A surface built from methionine, proline and a fringe of basic side chains poses an awkward chemical problem. Its nonpolar centre offers hydrogen bonds mainly through the backbone, while the lysines and arginine around it are flexible and well solvated. Such is the site considered here, on a copper-binding protein from Rheinheimera, and the binder is a nanobody. All structures and binding outcomes below are computed predictions, with no affinity measurement behind them.

Target sequence: MSKTLGLMLLLSCSSANAMPHDAVNHAAHSAVAQTANAAQQKTTELTKATVRKIDLAQGKITLKHEAIKNIGMPPMTMVFKVADPAMLQGIALDDEVLFAAEKQDRKLLITVLEKQQKP

Starting nanobody: QVQLQESGGGLVQPGGSLRLSCAASGSISSILFIGWYRQVPGKERELVATIYRGGGTYFADSARGRFTISRGNAKNTVYLQMNNLKPEDTAVYYCWSVTDPEDPDGTWGQGTQVTVSS

Backbone model:
């Protein structure tokens, strides 16, 4: 009957260690929680692509991309909307990029976009 | 534009098999790929499998090893063969395709119910 009470407490002790200053502010203002979730799990694998067109006004980017595994999309050239137009800053035509796309409900959005350095 | 119509759903016992069909009509030469998603009530649609114009296929981990996807030559029909079905495979199965490179949201069929229950 009383055999399992102690086991549940083992997991909680790691969170008490060096408790973040303000858990709400720390988690809300730093990307720590979101990056931990995305990077830790099967992080949507980043996909390689070459930039073919940028539409800053509409927040869109045309990518010649490799297969996007989490949504089952094959290699092709496709126009994507970015989740945040600020992602397009510093991106130029013919750049090599790594990106992540997610399909939630009816929308497909780029949620990560990183410029690669060419060798 | 294409239209997609699913069929082949039904009630099956655990361990059984079903074959779903996705019949495409309209501008079918424009189809870049066709795939299957599924949805349990209260959850988002999740990838099951896709088949590309060139014949390549991709499977979500939950489908790997139990499902196969193929294309019928005569009617631009895509089949999802589901074997060793489990209760957690119970869902509405949707066919999905993309034909326009400027519209990655694509087109969905109306869905077919698969129920795996004793």
């Amino acid at each position: 009957m009383s055999k399992t009470l102690g086991l549940m407490l083992l997991l909680s002790c790691s969170s008490a260690n060096a408790m973040p200053h303000d858990a709400v502010n720390h988690a809300a203002h730093s990307a720590v929680a979101q990056t931990a979730n995305a990077a830790q799990q099967k992080t949507t694998e980043l996909t390689k692509a070459t930039v073919r067109k940028i539409d800053l006004a509409q927040g869109k980017i045309t990518l010649k991309h490799e297969a996007i595994k989490n949504i089952g999309m094959p290699p092709m050239t496709m126009v994507f909307k970015v989740a945040d137009p600020a992602m397009l800053q510093g991106i130029a035509l013919d750049d090599e990029v790594l990106f992540a796309a997610e399909k939630q409900d009816r929308k497909l959005l780029i949620t990560v976009l990183e410029k690669q350095q060419k060798p | 534009q294409v239209q997609l119509q699913e069929s082949g759903g039904g009630l099956v016992q655990p361990g059984g098999s079903l074959r779903l069909s996705c019949a495409a009509s309209g501008s079918i030469s424009s189809i870049l790929f066709i795939g299957w998603y599924r949805q349990v009530p209260g959850k988002e649609r999740e990838l099951v499998a896709t088949i590309y114009r060139g014949g390549g296929t991709y499977f979500a981990d939950s489908a790997r090893g139990r499902f196969t996807i193929s294309r019928g030559n005569a009617k631009n029909t895509v089949y999802l063969q589901m074997n060793n079905l489990k209760p957690e495979d119970t869902a509405v199965y949707y066919c999905w395709s993309v034909t326009d490179p400027e519209d990655p949201d694509g087109t969905w069929g109306q869905g077919t119910q698969v129920t795996v229950s004793s």

Residues are numbered sequentially along each chain, without an antibody numbering scheme. Every substitution is in the binder, and each candidate is made from, and compared with, the best design so far, termed the incumbent. At the outset, the binder's CDR1, CDR2 and adjacent framework meet the target between Lys69 and Met76, while CDR3 lies against the target's Met78, Val79, Lys103, Lys107 and Leu108.

Swap in Leu32Tyr/Thr50Asn and the nanobody ends up a weaker predicted binder. Leu32 in CDR1 rests on the target's Met76, and Thr50 in CDR2 hydrogen-bonds to the backbone of the target's Gly72. The candidate has no reliable pose, so neither the larger ring nor the amide can be singled out.

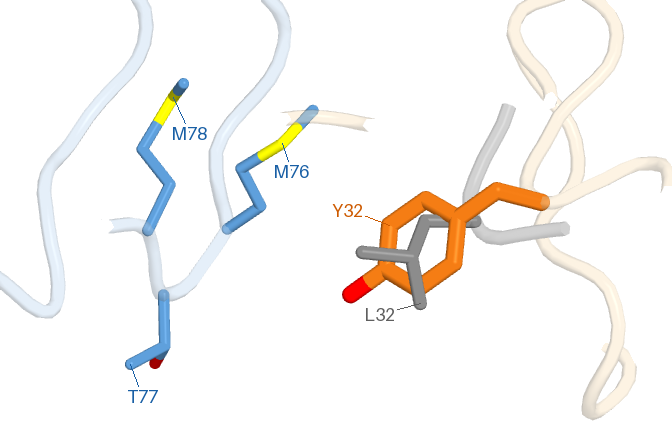
Leu32Tyr beside the target's Met76, Thr77 and Met78, with the old side chain gray, the new one orange and target residues blue. Dashes in these pictures mark polar contacts in a single prediction; the text follows the consensus of the predictions, so the two can differ.

With Tyr52Arg/Asp100Glu, modelled binding drops. In CDR2, packing of Tyr52 on the target's Pro74 gives way to a hydrogen bond from arginine to the Pro75 backbone, while CDR3 position 100 only grazes the target's Met78 either way. The new bond may not repay the lost ring contact in this pose.

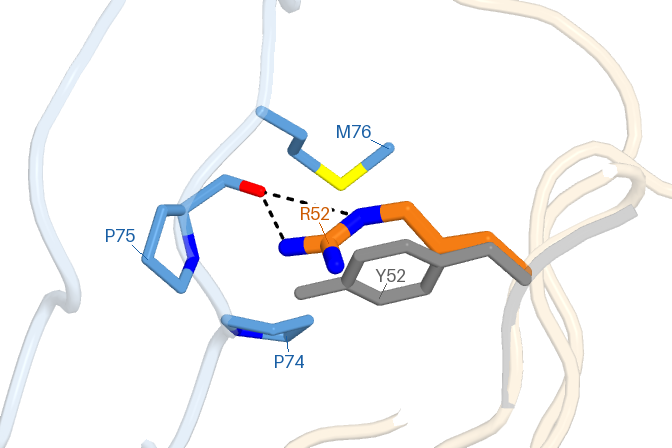
Tyr52Arg near the target's Pro74, Pro75 and Met76, with the old binder superposed on the new pose.

Candidate Phe33Gln/Pro104Ser/Asp105Phe behaves in the model much like the incumbent. Glutamine in CDR1 gives up the packing of Phe33 on the target's Met73, Pro74 and Met76. In CDR3, Ser104 keeps the target's Leu108 but loses Met78, and Phe105 trades hydrogen bonds for packing on Lys103, Arg106 and Lys107. The pose shifts, bringing other binder residues onto the target's prolines, which may offset the losses.

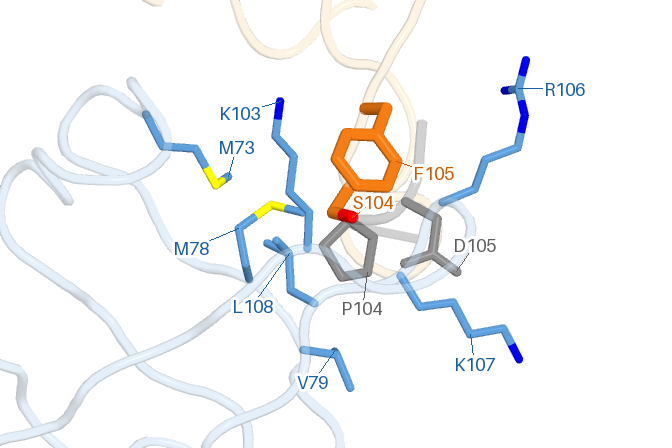
Pro104Ser/Asp105Phe among the target's Met78, Lys103, Arg106, Lys107 and Leu108.

When Phe33Tyr/Tyr52Phe is examined, predicted binding is diminished. Both rings keep their partners, and Phe52 adds the target's Met76. The binder shifts, however: its Pro101 loses a backbone hydrogen bond to the target's Val79, and its Pro104 leaves Met78 and Leu108. The cost of moving a hydroxyl thus seems to fall on CDR3.

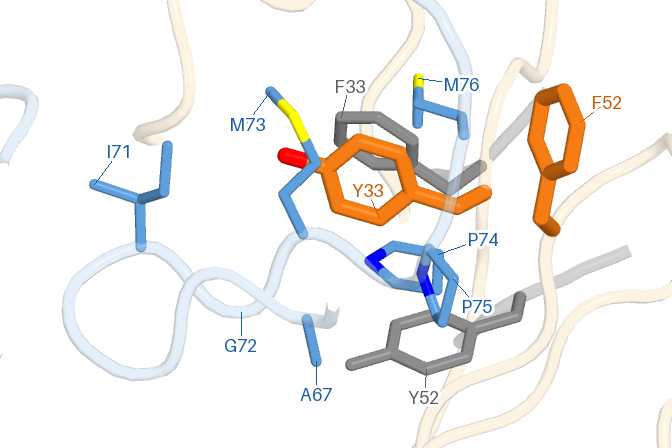
Phe33Tyr/Tyr52Phe against the target's Met73, Pro74, Pro75 and Met76.

Against the target, the Tyr52Trp/Trp96Asp form is predicted to perform far worse than the incumbent. Tyr52 contacts the target's Pro74 and Trp96, at the base of CDR3, its Lys103. No dependable pose emerges. Exchanging a broad indole for a small carboxylate plausibly removes important nonpolar surface, although crowding at position 52 could contribute.

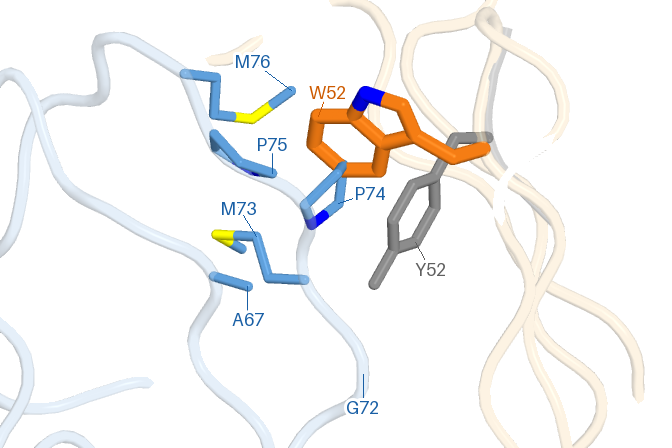
Tyr52Trp, superposed on the earlier pose, near the target's Pro74, Pro75 and Met76.

There is reason to expect that Tyr58Ser/Asp100Thr leaves binding essentially unchanged. Serine in CDR2 abandons the contact of Tyr58 with the target's Lys69, and Thr100 remains marginal to the target's Met78. Neither original side chain appears essential in this pose, and the starting design remains the incumbent.

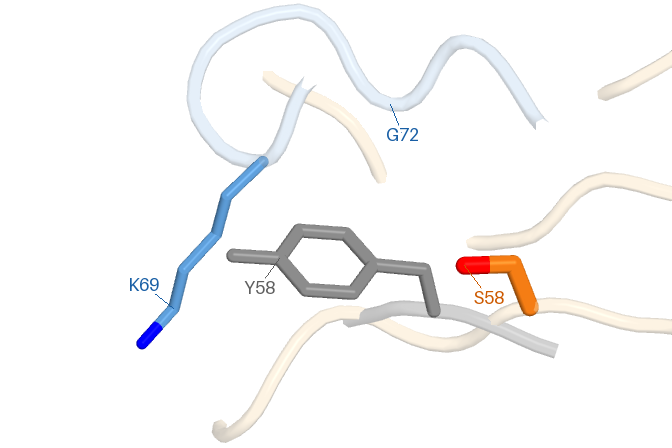
Tyr58Ser near the target's Lys69 and Gly72.

Introduce Ile28Thr/Thr99Ser and the result is a stronger predicted binder, which becomes the incumbent. Neither position, in CDR1 and CDR3 respectively, holds a steady target contact before or after, so direct contacts do not explain the gain. The pose nevertheless shifts: framework Leu47 moves from the target's Gly72 to Pro74, and the binder's Tyr52 and Tyr58 settle on Pro75. Altered loop preferences may favor this seating, in which aromatic rings meet a proline ring.

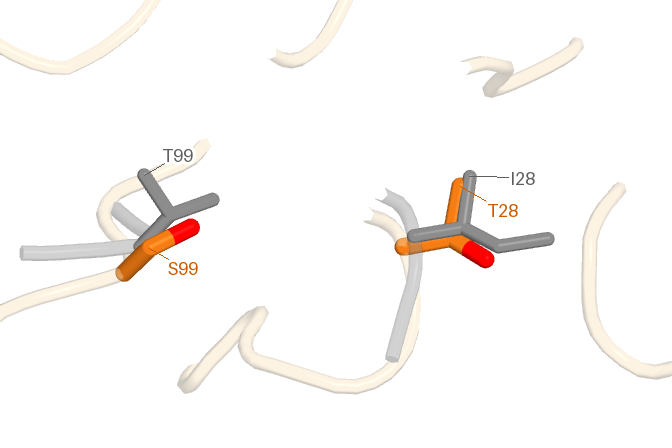
Ile28Thr/Thr99Ser, with the old binder superposed on the new pose and no target residue close enough to be drawn.

On trying Asp100Ser/Pro101Val, computed binding falls. Ser100 is as peripheral as the aspartate, and Val101 retains the backbone bond to the target's Val79 while adding packing on Met78. Elsewhere, the binder's Tyr52 leaves the target's Pro75, and its Pro104 and Asp105 lose their packing and salt bridge, respectively, with Arg106. Proline's constrained backbone may help to hold CDR3 in register.

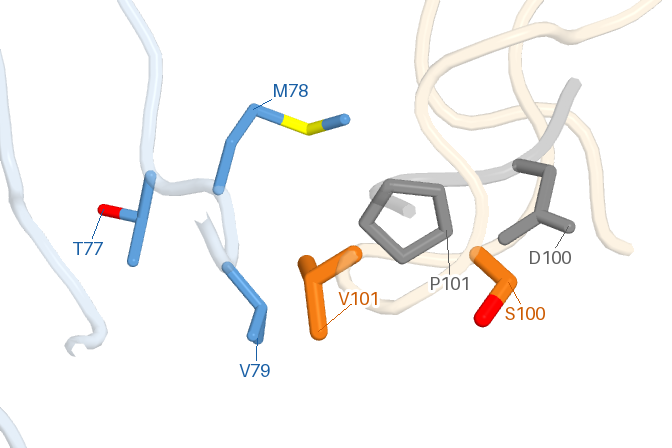
Asp100Ser/Pro101Val beside the target's Thr77, Met78 and Val79.

Candidate Tyr58Asp/Pro101Asp behaves as a severely compromised binder in the prediction. Tyr58 now lies on the target's Pro75, and Pro101 pairs with the Val79 backbone. The candidate cannot be placed with confidence; carboxylates, which are costly to desolvate, probably suit these largely nonpolar surroundings poorly.

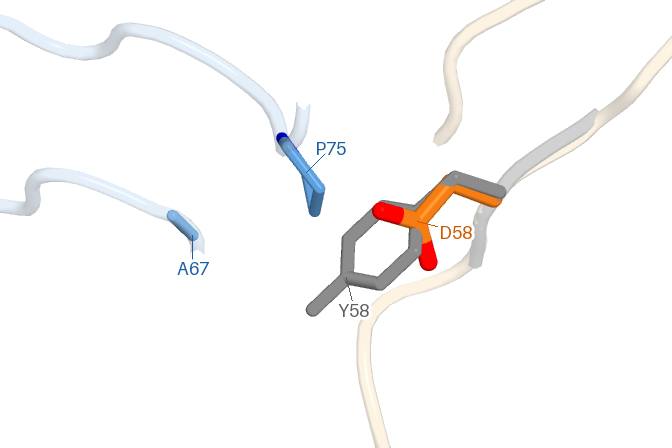
Tyr58Asp, superposed on the earlier pose, near the target's Ala67 and Pro75.

Here Thr50Glu/Asp105Tyr is examined, and modelled binding is greatly diminished. In the incumbent, Thr50 packs on the target's Pro74 and Asp105 forms a salt bridge with its Arg106. No credible pose results. Because phenylalanine was tolerated at 105, albeit in another background, suspicion falls somewhat more on the charge placed against the proline.

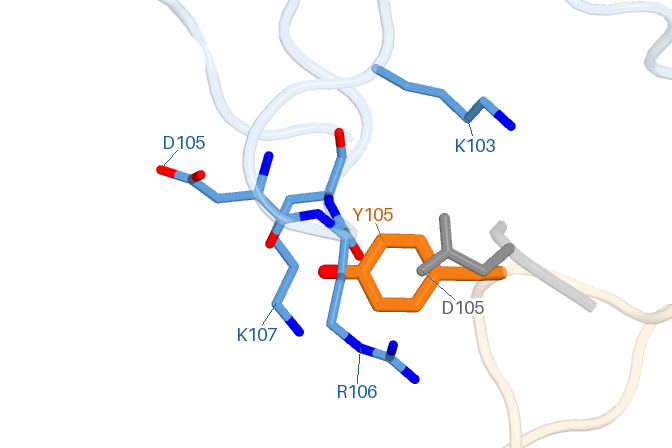
Asp105Tyr in the binder, superposed on the earlier pose, near the target's Lys103, Arg106 and Lys107.

The Leu32Glu/Phe33His form performs better than the incumbent in the model, and replaces it. Glu32 relinquishes the target's Met76, and His33 keeps Met76 but not Met73 or Pro74. As the pose shifts, the binder's Trp96 gains Met76, Val98 gains Met78, and Asp105 forms a salt bridge with the target's Lys103. A lighter CDR1 footprint may let CDR3 seat more closely, though the two substitutions cannot be separated.

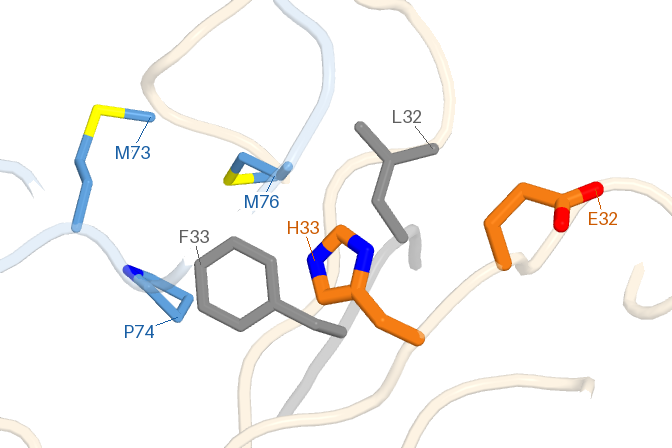
Leu32Glu/Phe33His beside the target's Met73, Pro74 and Met76.

Val98Met/Pro101Glu is expected to make binding much weaker. Val98 in CDR3 spans the target's Met76 and Met78, and Pro101 packs on Met78 while bonding to the Val79 backbone. The candidate lacks a trustworthy pose. As with aspartate, an acid replacing this proline is a likely liability, leaving the effect of methionine unresolved.

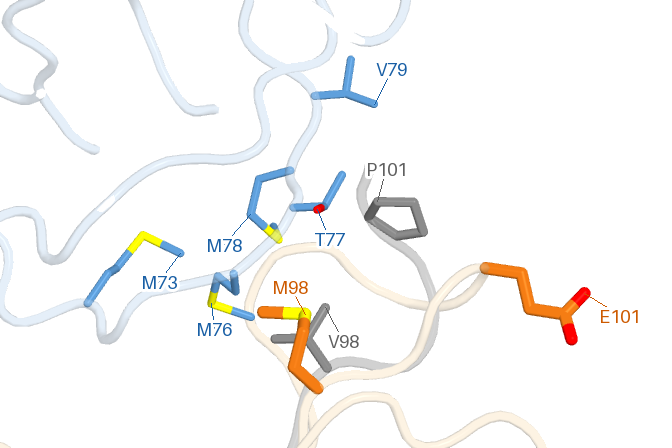
Val98Met/Pro101Glu, superposed on the earlier pose, along the target's Met76, Met78 and Val79.

Swap in Thr50Ile/Tyr58Arg and the nanobody ends up a far weaker binder by prediction. Thr50 touches the target's Pro74, and Tyr58 covers its Ala67 and Pro75. The new side chains have no settled placement. Isoleucine may be too bulky, or arginine a poor substitute for a flat ring on this uncharged patch.

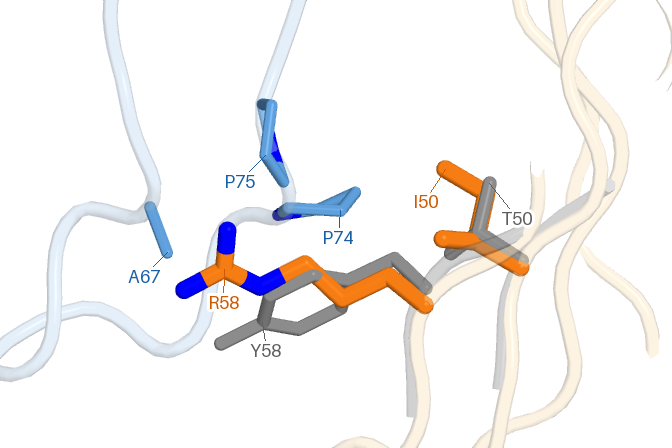
Thr50Ile/Tyr58Arg, superposed on the earlier pose, facing the target's Ala67, Pro74 and Pro75.

With Trp96Val/Pro104Trp, binding drops sharply in the model. Valine loses the contacts of Trp96 with the target's Pro74 and Met76. Trp104 packs on the target's Met78, Arg106, Lys107 and Leu108 and hydrogen-bonds to the Arg106 backbone, but the binder shifts, losing the contact of Val98 with Met78 and the salt bridge of Asp105 with Lys103. An indole at the edge apparently cannot replace one at the centre.

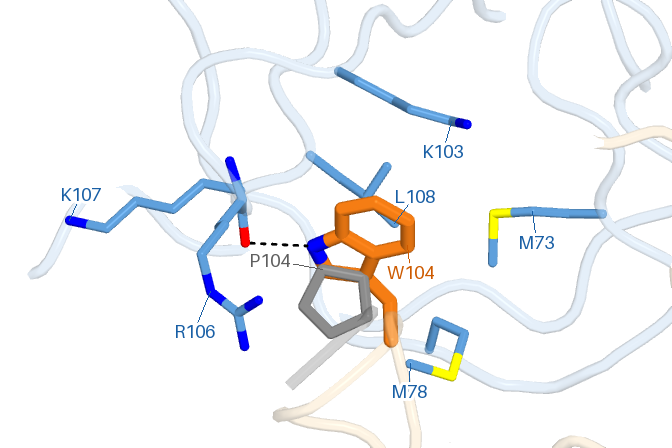
Pro104Trp among the target's Met78, Lys103, Arg106, Lys107 and Leu108.

Candidate Tyr58Asn/Trp96Ser behaves, computationally, as a badly impaired binder. It removes the rings covering the target's Ala67 and Pro75 on one side and Pro74 and Met76 on the other, and yields no convincing pose. Small polar side chains presumably leave this surface uncovered, consistent with the earlier replacements of Trp96.

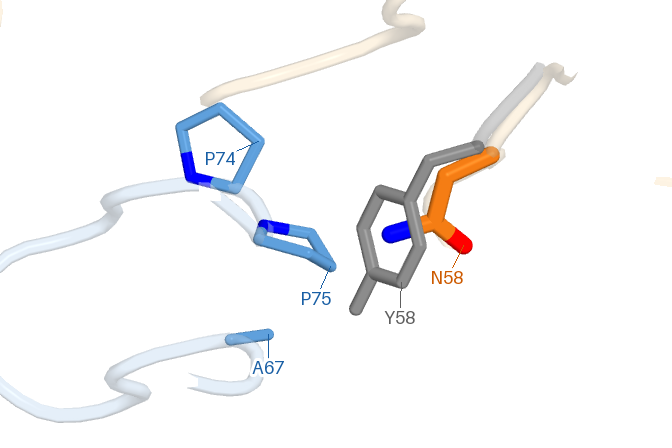
Tyr58Asn, superposed on the earlier pose, near the target's Ala67, Pro74 and Pro75.

When Tyr52Arg/Asp103Glu is examined, predicted binding is largely unaffected. Arginine forfeits the packing and backbone hydrogen bond of Tyr52 with the target's Pro75, while Glu103 in CDR3 merely brushes the target's Met78 and Lys107. The contacts do not explain this tolerance. Since Tyr52Arg earlier accompanied a decline, its effect may depend on the pose or the partner substitution.

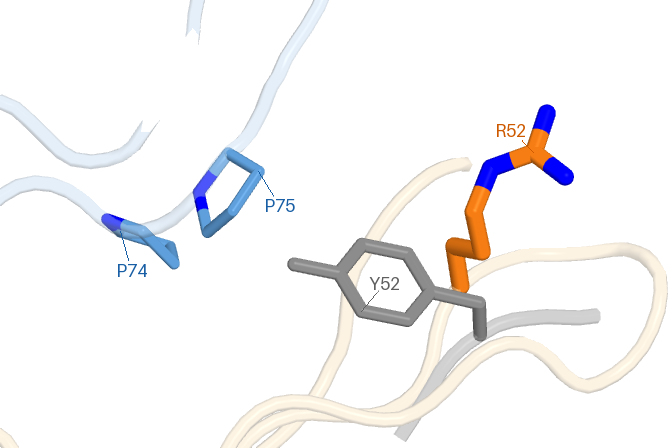
Tyr52Arg near the target's Pro74 and Pro75.

Against the target, the His33Ala/Ile34Met/Val98Leu form is predicted to outperform the incumbent, and succeeds it. Ala33 still touches the target's Met76, CDR1 position 34 remains without steady contact, and Leu98 spans Met76 and Met78 as valine did. The pose shifts, so that the binder's Trp96 leaves Met76 and its Glu102 gains a backbone hydrogen bond to the target's Lys107. A smaller residue at 33 and a longer one at 98 may fit the methionines better, but no substitution is isolated.

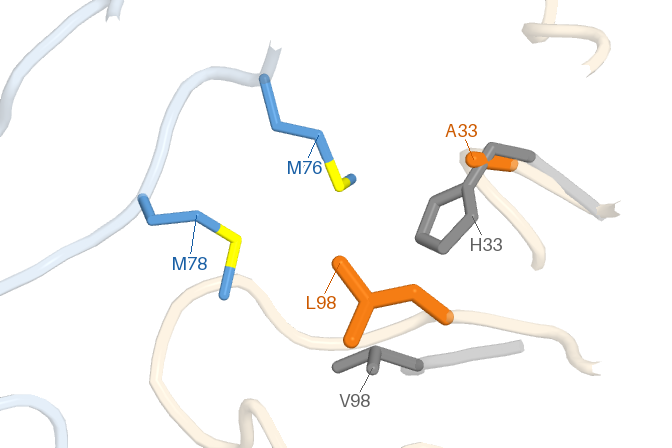
His33Ala/Val98Leu against the target's Met76 and Met78, with the old binder superposed on the new pose.

This candidate is the best overall, carrying Ile28Thr/Leu32Glu/Phe33Ala/Ile34Met/Val98Leu/Thr99Ser. It is predicted to bind far better than the start, and its interface is modelled with confidence.

Final nanobody: QVQLQESGGGLVQPGGSLRLSCAASGSTSSIEAMGWYRQVPGKERELVATIYRGGGTYFADSARGRFTISRGNAKNTVYLQMNNLKPEDTAVYYCWSLSDPEDPDGTWGQGTQVTVSS

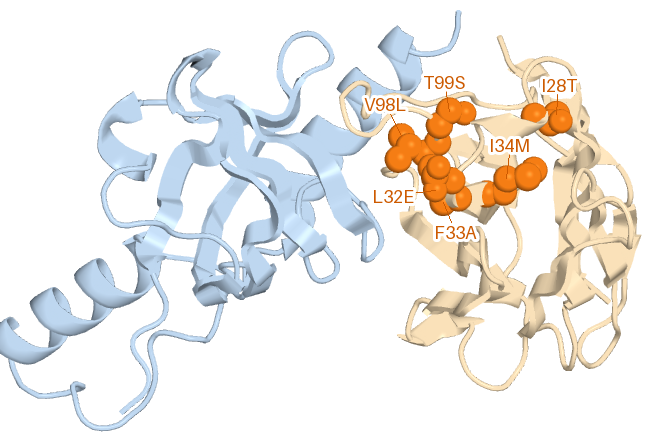
The whole final complex, with the target pale blue, the binder pale orange and side chains that differ from the start as orange spheres.

The predictions favor a binder that covers the target's Pro74 and Pro75 with nonpolar and aromatic surface: Leu47, a compact Thr50 and Trp96 on the former, Tyr52 and Tyr58 on the latter, with framework Tyr37 bonding to the target's Gly72 backbone. Of these, Trp96 looks especially hard to replace, whereas Tyr52, and Tyr58 in the starting pose, show some tolerance. At the target's Met76 and Met78, they favor a small residue at binder position 33, a branched aliphatic one at 98, and Pro101, whose backbone pairs with the target's Val79. Charge is favored at the rim, where the binder's Glu102 and Asp105 form salt bridges with the target's Lys60 and Lys103, and its Pro104 packs on Arg106, Lys107 and Leu108. The predictions disfavor shrinking Trp96, placing acids at binder positions 50, 58 or 101, and enlarging Thr50, although each of these inferences rests on candidates with more than one substitution.